Mutational analysis of a minibinder against a cyanobacterial secreted protein

The target was a secreted protein from Cyanophyceae, possibly a single domain of it. The binding site lay across a set of strands and their neighbouring loops, and mixed hydrophobic, polar and charged side chains.

Target sequence: MKLTNSVLAIALLSASFSVSLTARADTVNARCSVYPKGEDRASWNGSCTFSQRQGSVEIQLQNGKRYDLRPVGNRPNQYRDQNGRSAYREMDGDRQIYRLARESVYVTFDAPEENSGSPENSGGTQPSAGTPVSRLQDLVGARAGQAENAVKQRGYQFVKSSSEGNSVYSYWLEKRTNYCVTIRTEQGRYQSIVYAGGPFDCQN

Starting binder, 84 residues: MKEEIKKRFVDYLKNLAEKRGLPYDEGDIRNAFNIVYYKIKKELGGKELSLEEFKENFPPWYLKDGEIFSSEELYEAYVKYIKK

A model of the two together, with the target as the first chain:
Amino acid sequence: MKLTNSVLAIALLSASFSVSLTARADTVNARCSVYPKGEDRASWNGSCTFSQRQGSVEIQLQNGKRYDLRPVGNRPNQYRDQNGRSAYREMDGDRQIYRLARESVYVTFDAPEENSGSPENSGGTQPSAGTPVSRLQDLVGARAGQAENAVKQRGYQFVKSSSEGNSVYSYWLEKRTNYCVTIRTEQGRYQSIVYAGGPFDCQN
Amino acid sequence: MKEEIKKRFVDYLKNLAEKRGLPYDEGDIRNAFNIVYYKIKKELGGKELSLEEFKENFPPWYLKDGEIFSSEELYEAYVKYIKK
């Protein structure tokens, strides 16, 4: 009888061992690069998490974007993305490449962590990809339809959106800085609000 | 060297699947290595794992089409090629 595991969620989140202990068991940290199709320059580089469950792959970028790939039967290296489009895995030395409909995602497991002490380039300091947008963090968890006006009123301009499976990604320009912001929405609620780390996703 | 360890780990599991006459996806086996090796090294502090600790971190759902390899079999590959 599985009634006992309806544990007091609100009371104690360190719940039954089966929930808490296995939630992250199939996930490893990695470094990801995203190359738009037909381009020789990455649109994003940064930390990601990689998960594989019974052949299905989930890649979660620190910039808030997620890829969910389901295997195609027993065909090696063949997947469907969240929109049912074909995707392919390629092995490239010590990394794996997922070639999707509009971009390729390179996953490197043996990469140094992104380093805060690295020599920086000149110019202004744009927040790194995946940095929470502090002015909008109180809106995480809010209903997207109700929160959208607050985002606009706080000085963000909607650029575009895309649907990827159960996720909707919206891309916003922070008017004060011209920095690109990614908002991921699931089940009608904002799940993450982060800087993209570059202008690519905010270009039309 | 790590690349040699990876090759031996992957070859071990490939050979096991081949002896069983089972289809396998080499990329999935490579990802089993990547997840096991790098999670231990980077997230678990290089700790040597017992079988029970290993099963808590690496359940068999890494494999396509159910359990081509059990957690115990994945642990055996870990002991032979990674733990050392």

In the starting model, the binder's second helix ran along target V28, N29, F50, Q52, M91 and F109. The preceding loop reached target P76, N77 and R89, and a later loop touched target A25, Q52, P71 and N74. All structures and binding outcomes here are computed predictions, with no experimental measurements behind them. Each mutant was made from the best design so far, called the baseline, and compared with it. Mutated positions always belong to the binder.

(1) D25->G/D28->H amounted to a large downgrade in predicted binding. Both aspartates had formed salt bridges with target R89. D25, in the loop, had also rested on target P76 and hydrogen-bonded to the N77 backbone, while D28, in the second helix, had contacted target Q52. The mutant could not be placed reliably, plausibly because the arginine had lost both acidic partners.

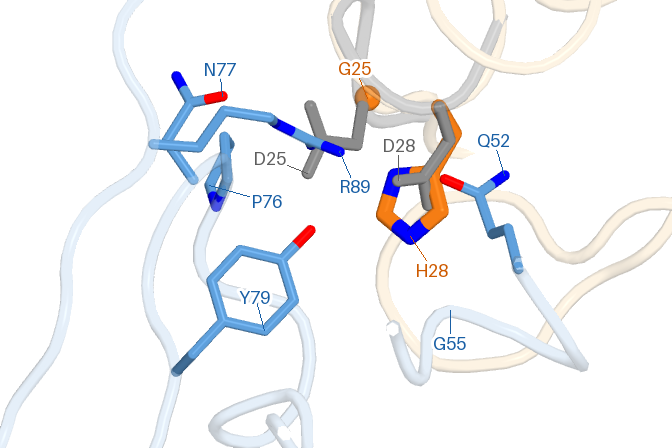
D25->G/D28->H overlaid on the baseline pose near target Q52, P76, N77 and R89, with old side chains in gray, new ones in orange and target residues in blue. In every panel, a dashed line is a polar contact in that particular model; the description keeps to bonds found in a majority of the models.

(2) Predicted binding after R30->K/E43->D was about level with the baseline. In the second helix, K30 lay against target M91 as arginine had, and D43 retained the packing and hydrogen bonds with target N29. Binder K42 gained a hydrogen bond to the target A111 backbone, while packing of binder D28 on target Q52 and binder I35 on target V28 lapsed. Conserving both charges appeared to be tolerated, but the baseline was kept.

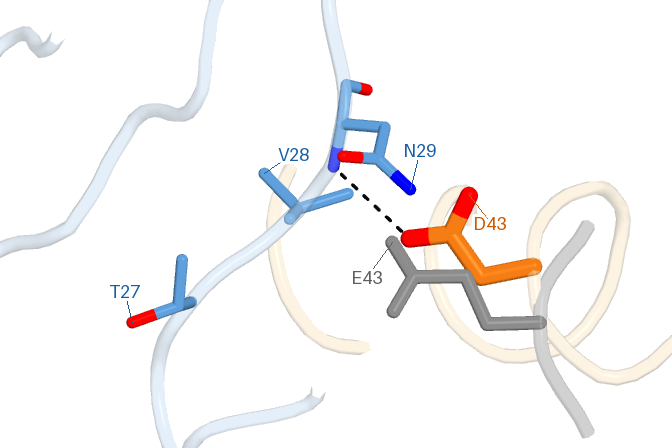
E43->D beside target T27, V28 and N29.

(3) Binding under N31->H/Y38->L was predicted to be severely impaired. N31, in the second helix, had packed against target F50 and Q52 and hydrogen-bonded to Q52 and Q96. Further along, Y38 had lain against target F109 and D110. No dependable pose emerged. A bulkier histidine may not have fitted the amide's site, and leucine lacked an aromatic face, but the two effects could not be separated.

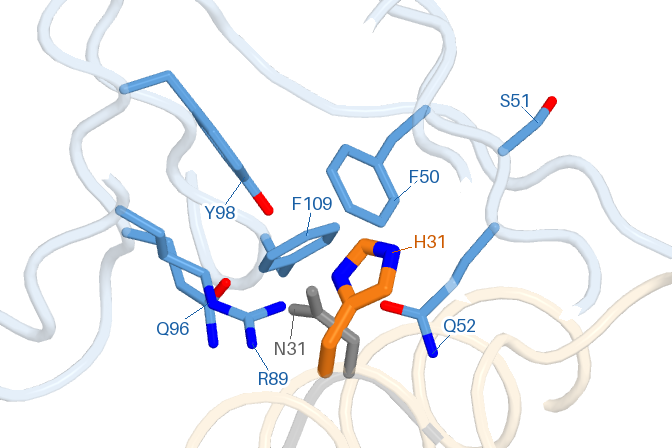
N31->H overlaid on the baseline pose among target F50, Q52, Q96 and Y98.

(4) Mutant D28->Q/Y38->R was classed by prediction as strongly affinity-lowering, and its position on the target was uncertain. Glutamine could still form hydrogen bonds but lacked the charge that had paired D28 with target R89. Arginine replaced the ring beside target F109 with a flexible, charged chain. Either change could have been responsible.

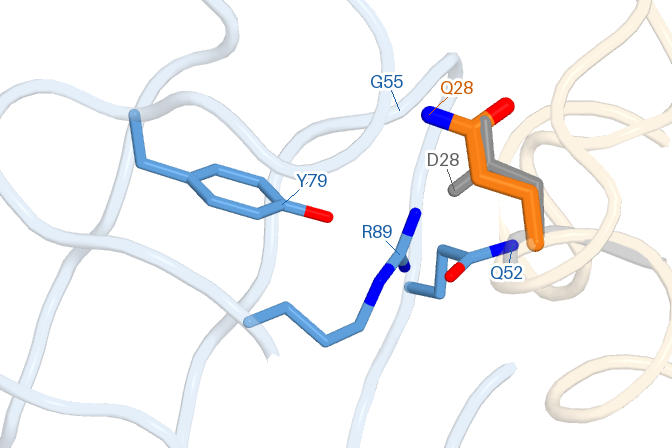
D28->Q overlaid on the baseline pose near target Q52, Y79 and R89.

(5) Against the baseline, E43->A/G66->D lost on predicted affinity. Alanine gave up the hydrogen bonds and packing that E43 had made with target N29. Loop residue G66 had only grazed target Q54, and D66 found no lasting partner. Binder D28, I35 and K39 also lost contacts with target Q52, V28 and T27, respectively. Since D43 had kept the N29 bonds in mutant 2, a carboxylate here may have helped to hold the end of the helix.

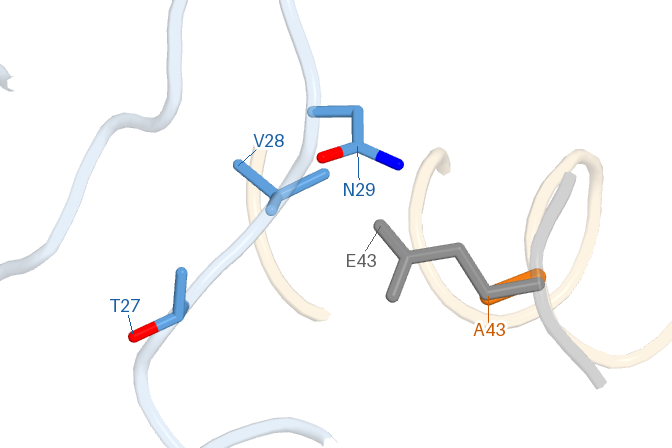
E43->A beside target T27, V28 and N29.

(6) For W61->D/D65->Y, predicted affinity declined. W61, in the later loop, had packed on target Q52. D61 instead lay against target Q54 and formed a backbone hydrogen bond with it, but sat close to the like charge of target D26. Y65 preserved the hydrogen bond to target N74, and binder K64 gained packing on Q54. Loss of the large ring and repulsion between the acids may have outweighed these additions.

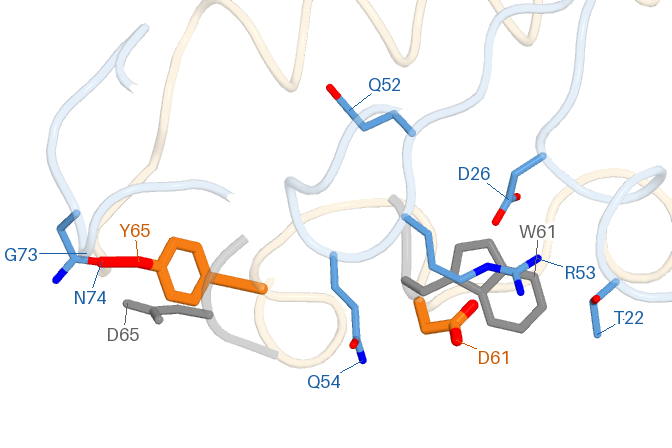
W61->D/D65->Y with target D26, Q52, Q54 and N74.

(7) G27->A/Y38->H represented a downgrade in modelled binding. G27, in the second helix, had only brushed target R89, M91 and Q96, whereas alanine packed on M91. H38 stayed against target F109 and D110 and added a hydrogen bond to the F109 backbone. Binder D28 lost its packing on target Q52. The contacts did not clearly explain the decline, although a more polar ring may have suited F109 less well.

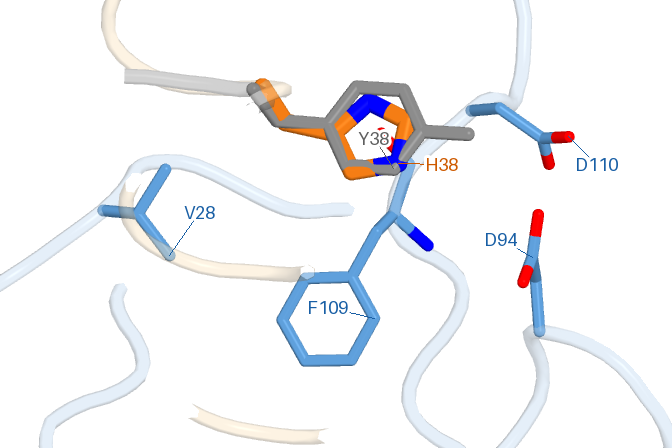
Y38->H near target V28, F109 and D110.

(8) Predicted binding after N31->L/N57->Y was much worse than that of the baseline, and no convincing complex was obtained. Leucine was close to asparagine in size but could not supply its hydrogen bonds to target Q52 and Q96. N57, in the third helix, had only skimmed target A25 and D26. Together with mutant 3, this suggested a need for the amide at position 31, although the added tyrosine could also have interfered.

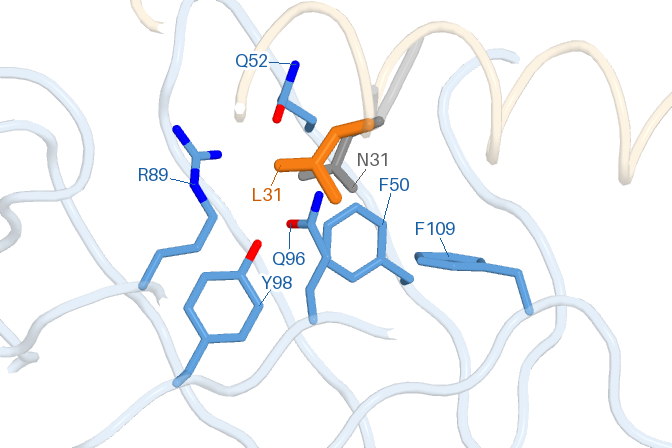
N31->L overlaid on the baseline pose among target F50, Q52, Q96 and Y98.

(9) Binding under W61->D/Y62->K was computed to be heavily impaired. The tryptophan's packing on target Q52 disappeared, and D61 made no persistent contact. Y62 had lightly touched target Q54 and G55, whereas K62 lay against target D26 without forming a salt bridge. Binder I35 also lost its packing on target V28. The drop exceeded that of mutant 6, which shared W61->D, suggesting that the loop tolerated the loss of both adjacent rings poorly.

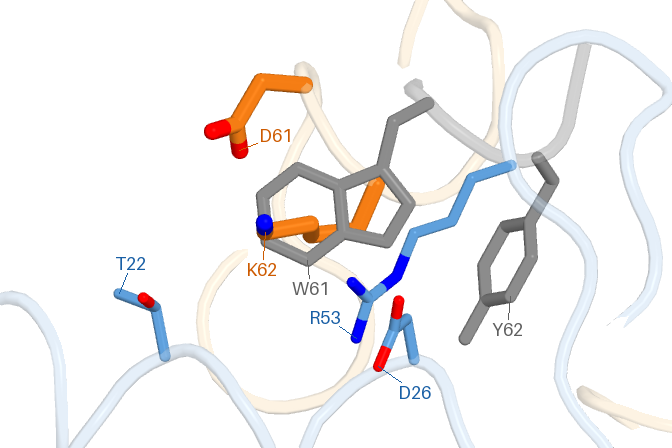
W61->D/Y62->K near target T22, D26 and R53, with the baseline binder overlaid on the mutant pose.

(10) Mutant E43->F/L63->Y was predicted to be strongly affinity-lowering. Phenylalanine could not reproduce the hydrogen bonds from E43 to target N29 and made only glancing contact. Loop position 63 remained peripheral, moving from target Q54 and G55 toward G73 and N74. Binder K64 gained a hydrogen bond to the target G73 backbone, but binder K39 lost its hold on target T27 and V28, and binder D28 its packing on target Q52. As in mutant 5, a nonpolar residue at 43 coincided with a looser second helix.

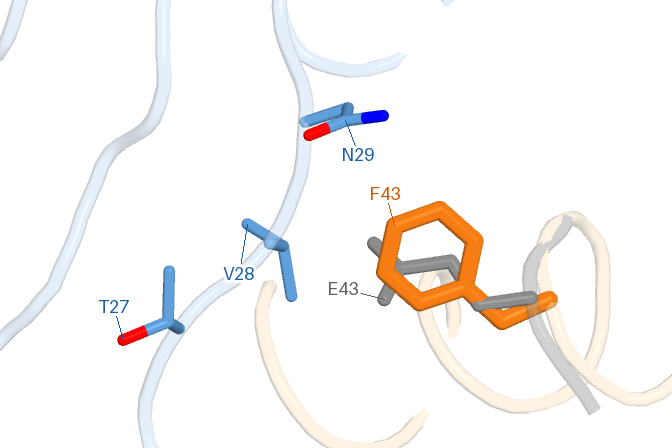
E43->F beside target T27, V28 and N29.

(11) Against the baseline, N34->S/D65->Y lost heavily on predicted affinity and gave no trustworthy pose. N34, in the second helix, had packed on target F109, which the shorter serine may not have reached. D65 had hydrogen-bonded to target N74. Because Y65 had kept that bond in mutant 6, position 34 was the likelier cause, though it was not tested alone.

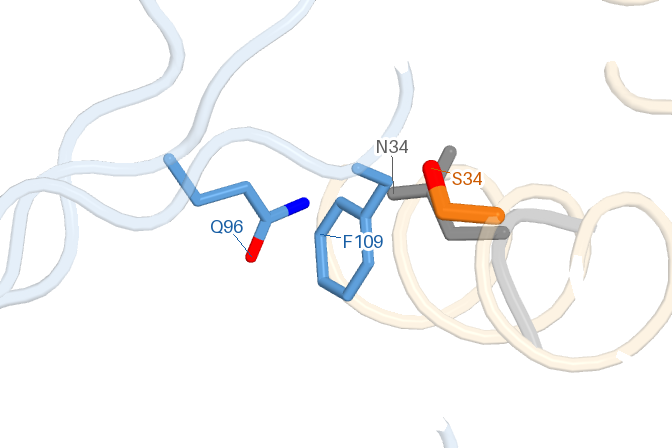
N34->S overlaid on the baseline pose near target Q96 and F109.

(12) For D28->E/I35->V, predicted affinity fell sharply, and the placement of the binder was unresolved. Glutamate kept the charge that had paired with target R89 but extended it by a methylene group. Valine shortened a side chain of the second helix that had packed on target V28 and F50. Both mutations were conservative, which suggested that exact size mattered at one or both positions.

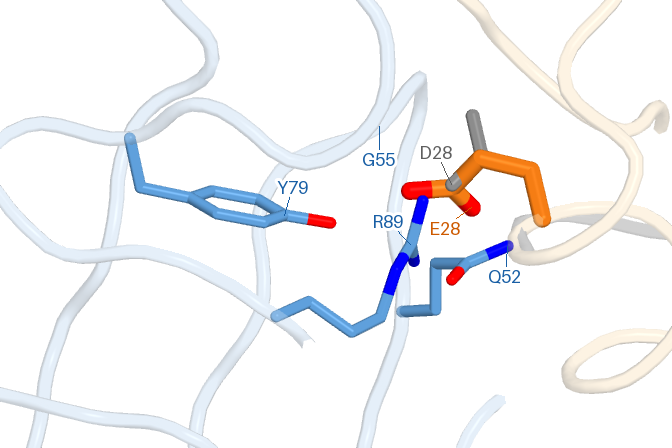
D28->E overlaid on the baseline pose near target Q52, Y79 and R89.

(13) D28->E/W61->A came out as a large downgrade in predicted binding, without a reliable pose. Both original residues had packed on target Q52, so lengthening one and truncating the other may have disrupted the fit around it. The recurrence of this result with D28->E pointed to the extra length, but did not clear the accompanying mutations.

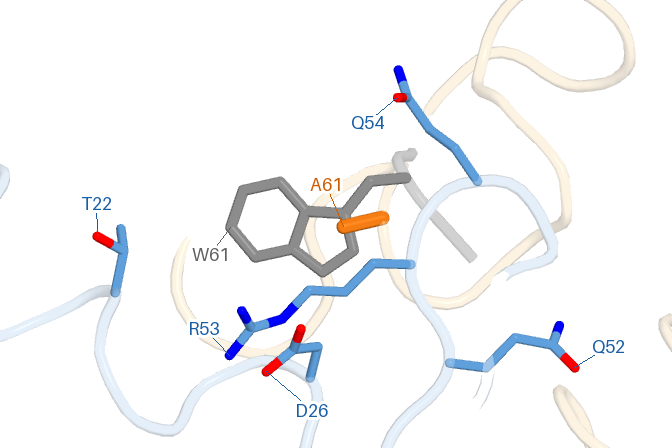
W61->A overlaid on the baseline pose near target D26, Q52, R53 and Q54.

(14) Predicted binding after D28->K/K64->R was far below that of the baseline, and the binder adopted no well-defined position. K28 reversed the charge that had formed a salt bridge with target R89. Loop residue K64 had packed on target P71 and already lay near R89, and arginine retained its positive charge. Repulsion around R89 was a reasonable explanation.

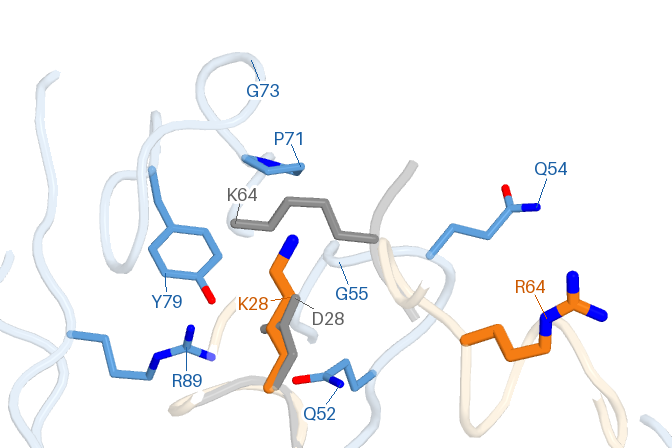
D28->K/K64->R overlaid on the baseline pose near target Q52, P71 and R89.

(15) Binding under P60->G/Y62->F was predicted to be improved. In the later loop, P60 had made no sustained contact and Y62 had grazed target Q54 and G55. Both new residues lightly touched target D26, and binder N57 gained a backbone-to-backbone hydrogen bond with it. Greater flexibility at 60, with a ring retained at 62, may have let the loop settle against the target, although neither mutation could be credited alone. This mutant became the baseline.

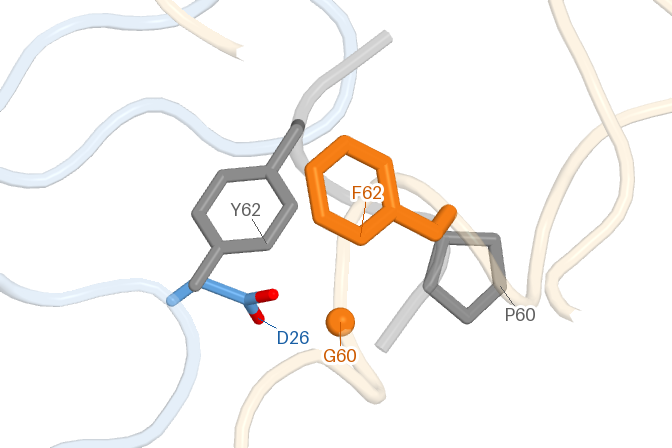
P60->G/Y62->F beside target D26, with the previous baseline overlaid on the mutant pose.

(16) Mutant D28->L/F58->L was computed to be strongly affinity-lowering, and its pose was doubtful. In the new baseline, D28 had hydrogen-bonded to and packed on target Q52 while pairing with target R89. A leucine side chain offered neither charge nor hydrogen bonding. Loop residue F58 had only brushed target D26, though its ring may have supported the binder's fold. The result matched those of the earlier replacements of D28.

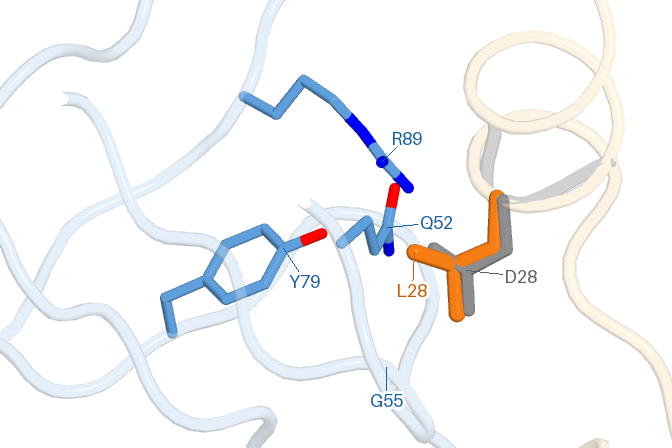
D28->L overlaid on the baseline pose near target Q52, Y79 and R89.

(17) Against the baseline, Y38->F/K83->R won on predicted affinity. F38 packed on target F109 and D110 as tyrosine had, and position 83, in the fourth helix, stayed clear of the target. The only addition was an unfavourable approach of binder K64 to target R89, so the contacts did not explain the gain. A less polar ring may have suited F109, consistent with the mutants carrying histidine, arginine and leucine there, but an indirect effect of R83 remained possible. Both mutations were carried forward.

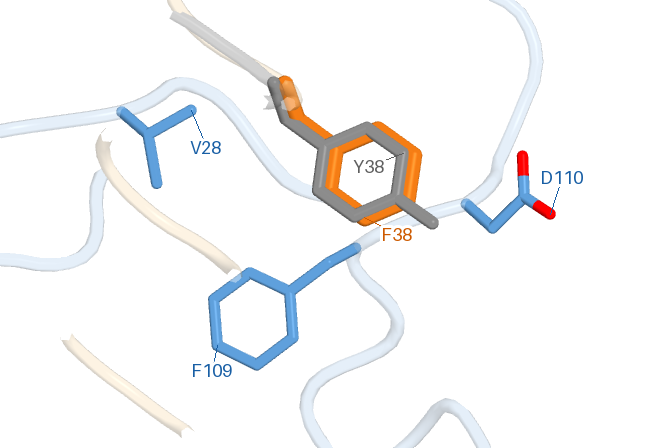
Y38->F near target V28, F109 and D110.

(18) For E3->R/K39->I, predicted affinity dropped steeply. R3, in the first helix, removed an acid from the vicinity of target D94 but found no stable partner. I39, in the second helix, packed on target A25, T27 and V28 but lacked the lysine's hydrogen bond to the T27 backbone. Binder D28 and N31 both lost packing on target Q52, and D28 exchanged its backbone hydrogen bond to Q52 for a side-chain one. Binder K42 gained a bond to the target N29 backbone. The branched isoleucine may have shifted the helix, though its effect was not isolated.

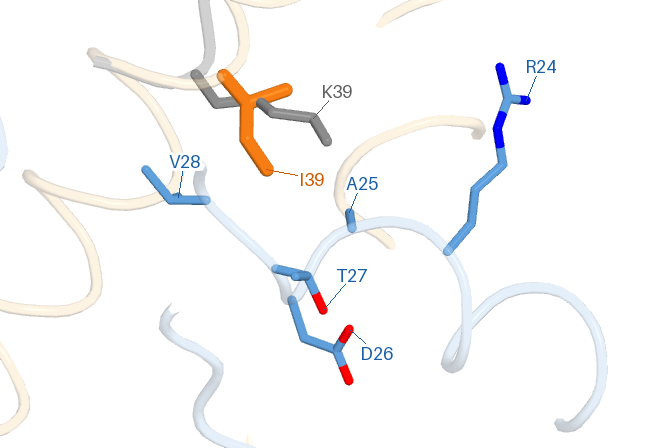
K39->I beside target A25, D26, T27 and V28.

The best design overall was mutant 17, which carried Y38->F/P60->G/Y62->F/K83->R. Its interface was modelled with confidence, and its predicted binding was far better than that of the starting binder.

Final binder: MKEEIKKRFVDYLKNLAEKRGLPYDEGDIRNAFNIVYFKIKKELGGKELSLEEFKENFPGWFLKDGEIFSSEELYEAYVKYIRK

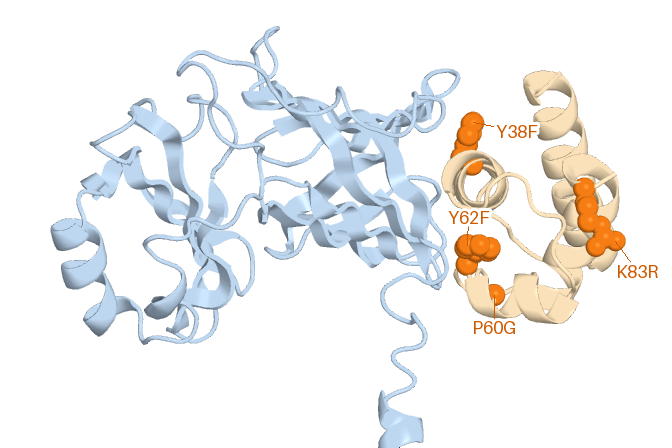
The final complex, with the target in pale blue, the binder in pale orange and side chains that differ from the start as orange spheres.

Because all mutations were paired, the preferences of individual positions remained inferences. The predictions favoured acids at binder positions 25 and 28 facing target R89, with the short aspartate at 28, and an asparagine at 31 hydrogen-bonding to target Q52, Q96 and Y98. Along the same helix, they favoured N34 and a phenylalanine at 38 against target F109, isoleucine at 35 over target V28 and F50, lysine at 39 reaching the target T27 backbone, and either acid at 43 for target N29. In the later loop, they favoured glycine at 60 and aromatic residues at 61 and 62, with backbone hydrogen bonds from binder N57 to target D26 and from binder W61 and F62 to target Q54. They argued against changing the charge or length of D28, putting nonpolar side chains at 31, 39 or 43, shortening 34 or 35, and replacing the loop's rings with small or charged residues.